# Mutating a helical minibinder against a Cytophagales exonuclease domain

A lone phenylalanine stands out in this site, a mostly polar surface built largely from loops. The target is 3'-5' exonuclease domain-containing protein 2 from Cytophagales, possibly a single domain of it, and the binder is a 92-residue minibinder. All structures and binding effects here are computed, not measured in the laboratory.

Target sequence: MFPSQIPKEDIKHLPLMKFDGKIHLINTDDELKEAFHVMAKSDFLGFDTETKPTFNKGEYNQTALIQLSTMTDAYIIRVKELGINNHLKNLLEDREVLKIGISIRDDIKELKKLRPFRPGGFIDLNDIAAELGITQIGMRSLSGIFLKGRVSKSQQTSNWESKELTAGQLSYAATDAWICTKIYTMLQQKGYI

Starting binder: NEIVEEYVEEFRDIQRQREEALQEFGPDERAFILRKAEELLELLESGTVSEEDIERFRRDIEEVYRSTGKKIVEVYADSLASLLEDFLDEAQ

Structure prediction before any mutation:
């Protein structure tokens, strides 16, 4: 059984988790089309987004990235520049390909500002955690509780609209999506879902 | 070594990403912030950085945040400190 909560002090001492699979940076419609063919065959994908931070009241930035991850391959899609094309829209609407994230309600709302779509197959791990008796929410708590691992904060507020994303930014973005995949996989393997 | 070099490169990348935002500070405050970050980077480069060094950096920058109310300095410090916390975990 999982603990209902984990103190921040205990999270601090957990080993750092880092995605070590293949990262695919998607900059073109052709690249997205090829990635779509792979992703559409998955039963589920870890999901996250990144947005360039704002520091003054009234500032807004559109979503810069969507990340979708299997256990071995992470796809980082520059959606602010590329838009949500028909392949990506179909994937986001496909109830047969689950998108597993943490605290995703606002992420989905922001993506719909880029292009309207009817979300299908989105699952928030906060809801699953609550069904399992967990009283904390969010990436860091759930990673600690489910995986006994810590996630990095170093790139959380980096410039996700940079023309050239750094290796650290790519690793961070991939890891956040993959964590969701890893949690969901573990829950399935142990029979909780 | 290769791990140190990776983290040094990322540290420098964070510094470059934030350079323009730090222009919101007066020259004395900006110089203080940059000096404290460089002191931390030197410890990383030499491989001698400790948890205590990271906590001292956080405290020094927290003083700037409290005196100015400018959240960007807290965000900057948290990015750099978190990076070095990750380094310490990975280097073990």

The binder presents helices 1 and 4. On helix 1, E10 hydrogen-bonds to target S154 and Q155, Q17 to the backbone of target N159, and R18 to target T157, while D13 rests on target T166. On helix 4, I72 and V75 cover the target's phenylalanine, F55. Further along, S79, S82 and L83 meet target T157, K153 and S154 respectively, and D86 and D89 form salt bridges with target R150.

Each step mutates the parent sequence, meaning the best design so far, and is compared with it.

## Step 1: D13L+D86E

D13L+D86E ranks lower than the starting binder. The variant cannot be placed reliably, so its contacts are unknown. In the parent, D13 lies against target T166, while D86 touches target L16, hydrogen-bonds to S152 and pairs with R150. A longer glutamate may overshoot that arrangement, though the leucine could also be responsible.

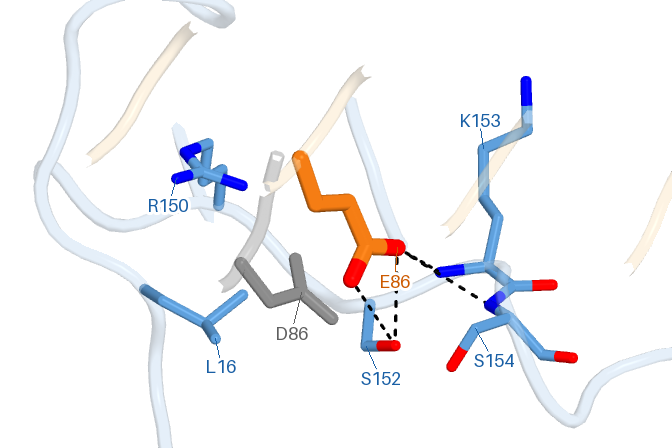
D86E beside target L16, R150 and S152, with the old side chain gray, the new one orange and target residues blue. Each close-up shows one of several predicted models, with close polar atoms joined by dashes; the discussion ignores those that don't recur across predictions.

## Step 2: A37Q+V75A

A37Q+V75A is predicted to improve binding and becomes the parent sequence. Position 37, on helix 2, has no lasting target contact with either residue. Alanine 75 keeps valine's packing against target F55 and T157. On helix 1, Q17 gains a hydrogen bond to target Q169 and E10 loses its bond to target S154. The smaller side chain may let the helices settle differently, but neither mutation is tested alone.

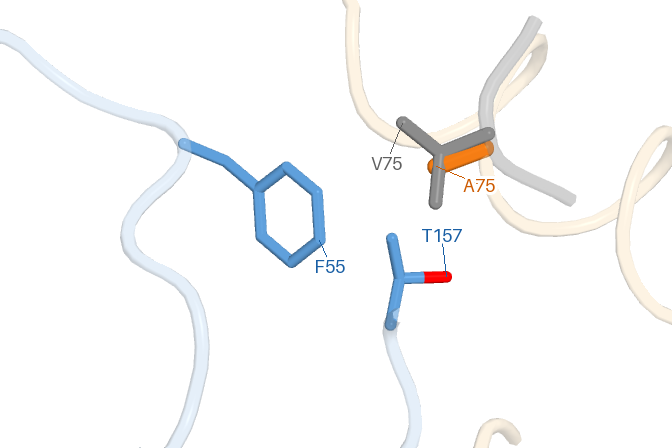
V75A with target F55 and T157.

## Step 3: K71P

With K71P, predicted binding is reduced. Lysine and proline both only graze target F55, so the contacts offer no explanation. Proline lacks the backbone NH that a helix uses, and may distort helix 4 just beside the binder's I72.

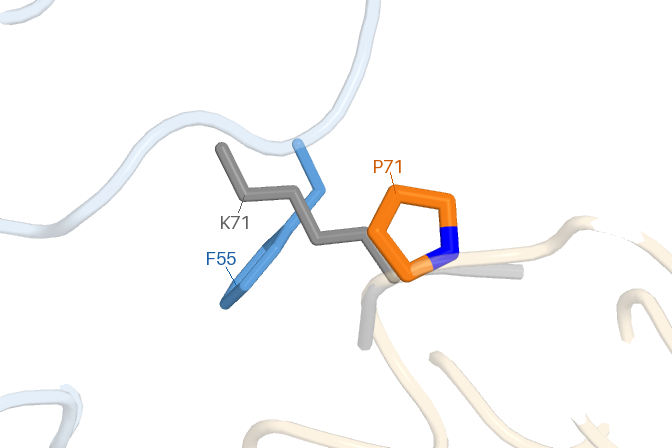
K71P with target F55.

## Step 4: Q17D+D89E

Q17D+D89E ranks higher, and both mutations are kept. Where Q17 bonds to target Q169, the shorter aspartate lies against target N159 and hydrogen-bonds to its backbone. Binder E10 also recovers its bond to target S154. At position 89, glutamate still touches target R150 but loses the salt bridge. A better fit along helix 1 is a plausible cause, although the effects cannot be separated.

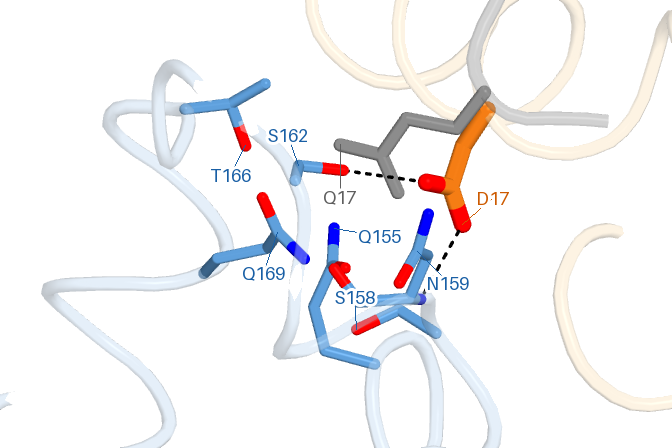
Q17D among target residues including S158, N159 and Q169.

## Step 5: E89V

E89V is a far better predicted binder and takes over as the parent sequence. Glutamate's packing on target R150 gives way to glancing contacts with that arginine and the target stretch from K12 to L16. Meanwhile binder E85, a helical turn away, gains a salt bridge to R150. Since valine touches so little, the benefit may come from thinning a crowded acidic cluster and letting E85 take up the arginine.

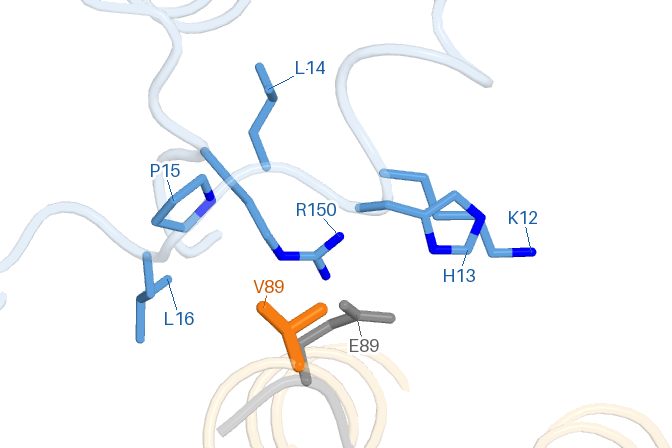
E89V with target K12 through L16 and R150.

## Step 6: D86F

D86F ranks far lower. No dependable bound arrangement emerges for it. The parent's aspartate fits against target L16 while engaging both R150 and the S152 hydrogen-bonding site. A phenyl ring supplies neither the charge nor the hydrogen bond, and is probably too large for the space.

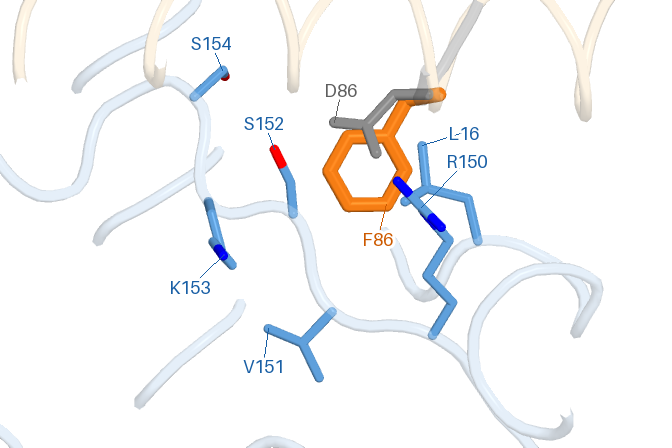
D86F laid onto the parent's pose, with target L16 and R150 through S154.

## Step 7: E6D+E51Q

E6D+E51Q is predicted to impair binding. Shortening residue 6 on helix 1 removes a faint contact with target K18. On helix 3, residue 51 goes from brushing target K12 and H13 to brushing K12 alone, while binder V89 settles onto target R150. Both glutamates lie near target lysines, so weaker electrostatic attraction at the rim is one possible reading.

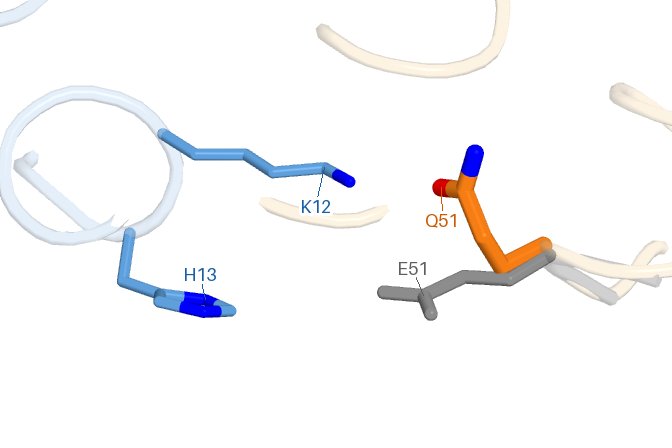
E51Q with target K12 and H13.

## Step 8: E55K+S82N

E55K+S82N is a poorer predicted binder than the parent sequence. Position 55, on helix 3, makes no persistent target contact before or after. Asparagine 82 keeps serine's packing on target K153 and extends it to S154. The contacts do not explain the drop, though the new lysine may be unfavorable toward a site with so many basic residues.

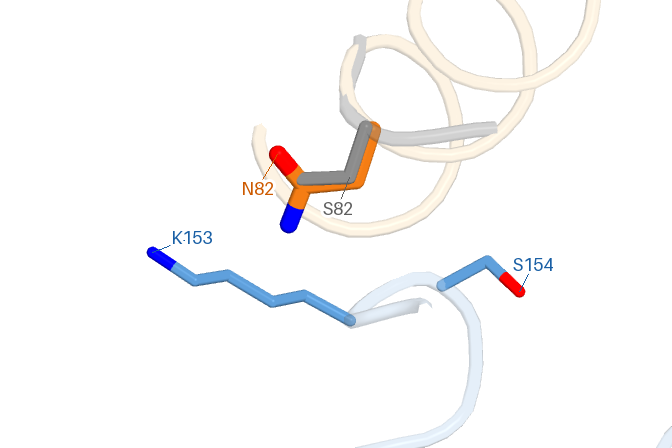
S82N with target K153 and S154.

## Step 9: S46A

S46A leaves predicted binding essentially unchanged and is not carried forward. Neither side chain engages the target from this position on helix 2, so the hydroxyl appears dispensable.

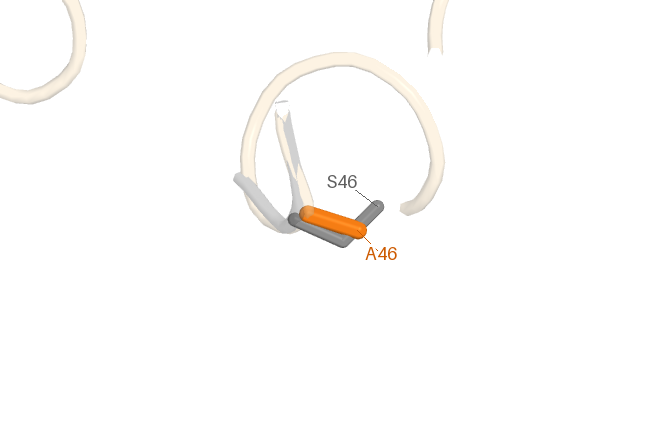
S46A, with no target residue near enough to draw.

## Step 10: A81G+S82N

A81G+S82N ranks lower. Asparagine 82 again spreads from target K153 onto S154, this time also bonding to the K153 backbone, and binder V89 gains packing on target R150. Position 81 has no stable target contact in either form. Glycine favors helices much less than alanine does, so a loosened helix 4 could outweigh the added contacts.

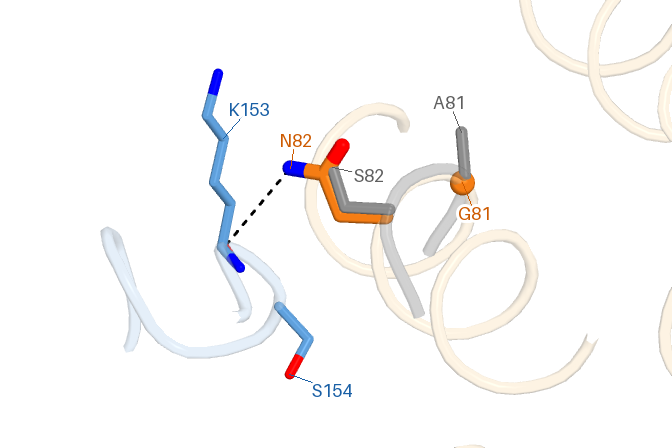
A81G and S82N with target K153 and S154.

## Step 11: E24K+S82N

For E24K+S82N, predicted binding is about the same, and the parent sequence stays. Residue 24 on helix 1 holds no target contact as either glutamate or lysine. Asparagine 82 once more adds target S154 to its contact with K153, and binder V89 leans on target R150. S82N has now brought no gain with three different partners, although its own effect is never isolated.

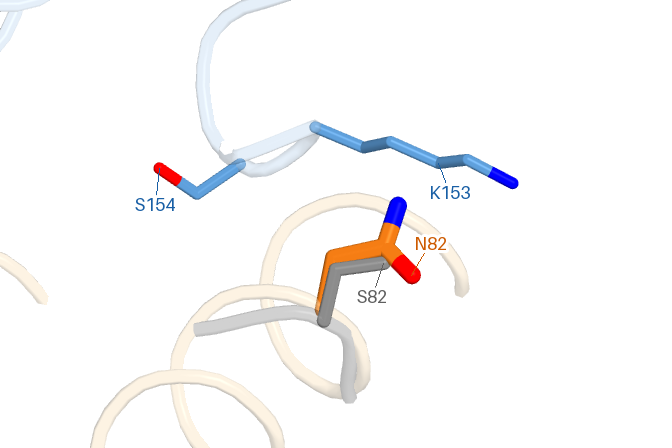
S82N beside target K153 and S154.

## Step 12: D17N+A75Y

Predicted binding is reduced by D17N+A75Y. Asparagine 17 preserves aspartate's contacts with target N159 and adds a hydrogen bond to target S162. Tyrosine 75 sits on target F55 and T157 as alanine does, but binder E85 loses its salt bridge to target R150. The bulky ring may shift helix 4, which would fit step 2, though the lost charge at 17 could matter too.

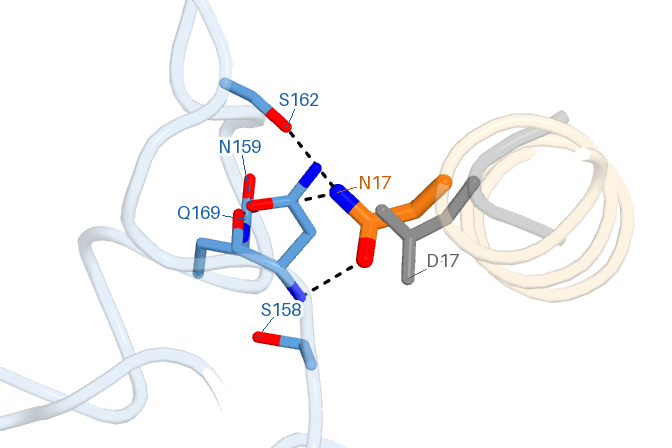
D17N with target S158, N159, S162 and Q169.

## Step 13: E85L

E85L is predicted to impair binding. Leucine trades the salt bridge with target R150 for packing against target K12. Binder E51 gains a hydrogen bond to target H13 and binder S82 reaches target S154, apparently without compensating. This supports the idea that the E85 salt bridge contributes to the gain in step 5.

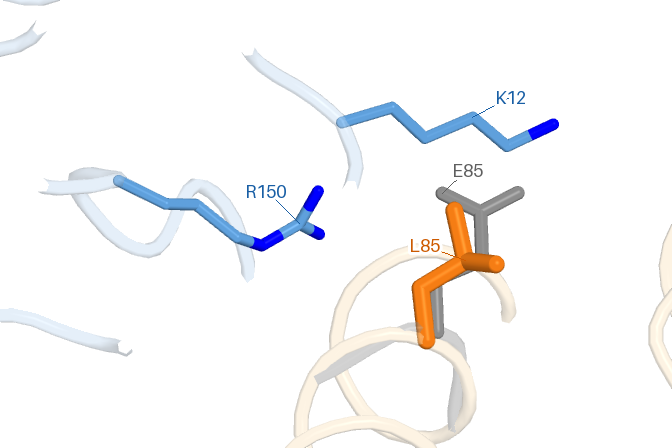
E85L with target K12 and R150.

## Step 14: S79H

S79H is a far poorer predicted binder. The model finds no convincing placement for it. In the parent, this serine in the middle of helix 4 hydrogen-bonds to target T157 and the backbone of target S154. So short a side chain must sit close to the loop, probably leaving no room for an imidazole ring.

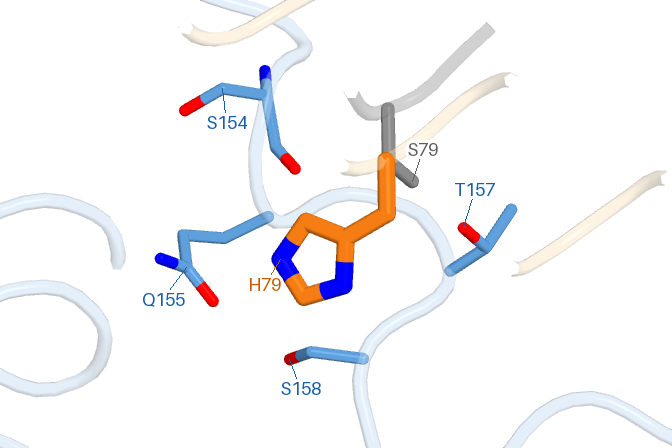
S79H with target S154, Q155, T157 and S158.

## Step 15: R18H+I72A

R18H+I72A ranks lower than the parent sequence. Arginine 18 hydrogen-bonds to target T157, including its backbone, whereas the shorter histidine has no regular contact. Alanine 72 still meets target F55, with less nonpolar surface to offer than isoleucine, and binder V89 picks up packing on target P15. Either mutation could account for the decline.

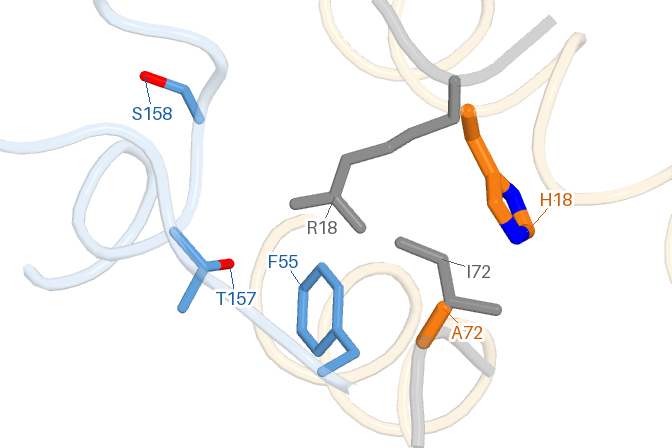
R18H and I72A with target F55, T157 and S158.

## The final design: Q17D+A37Q+V75A+D89V

The best design is the one from step 5, with position 89 having reached valine by way of glutamate. It ranks far higher than the start, and its interface is confidently predicted.

Final binder: NEIVEEYVEEFRDIQRDREEALQEFGPDERAFILRKQEELLELLESGTVSEEDIERFRRDIEEVYRSTGKKIVEAYADSLASLLEDFLVEAQ

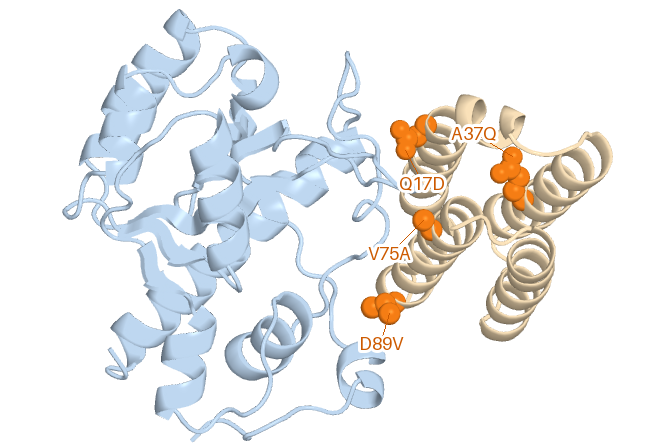
The final complex, with the target pale blue, the binder pale orange and side chains that differ from the start as orange spheres.

## What this target wants from a binder

The predictions favor short polar side chains from helix 4 against the target loop running from R150 to N159. The clearest cases are binder D86, engaging target R150 and S152, and binder S79, bonding to target S154 and T157. A ring at either position carries a large predicted cost. Around R150, placement of charge seems to matter more than amount: the binder does best with glutamate at 85, aspartate at 86 and a small nonpolar valine at 89.

Over target F55, the favored binder pair is isoleucine at 72 and a compact alanine at 75. Helix 1 supplies hydrogen bonds from E10 to target S154 and Q155, from a short aspartate at 17 to the target N159 backbone, and from a long arginine at 18 to target T157. These preferences are less certain, since they come from paired mutations and E10 is never varied.

The predictions argue against proline in helix 4 and, more tentatively, against glycine there or altering the binder's rim glutamates at 6 and 51. Extra contacts alone are a poor guide, as several variants gain them and rank no higher.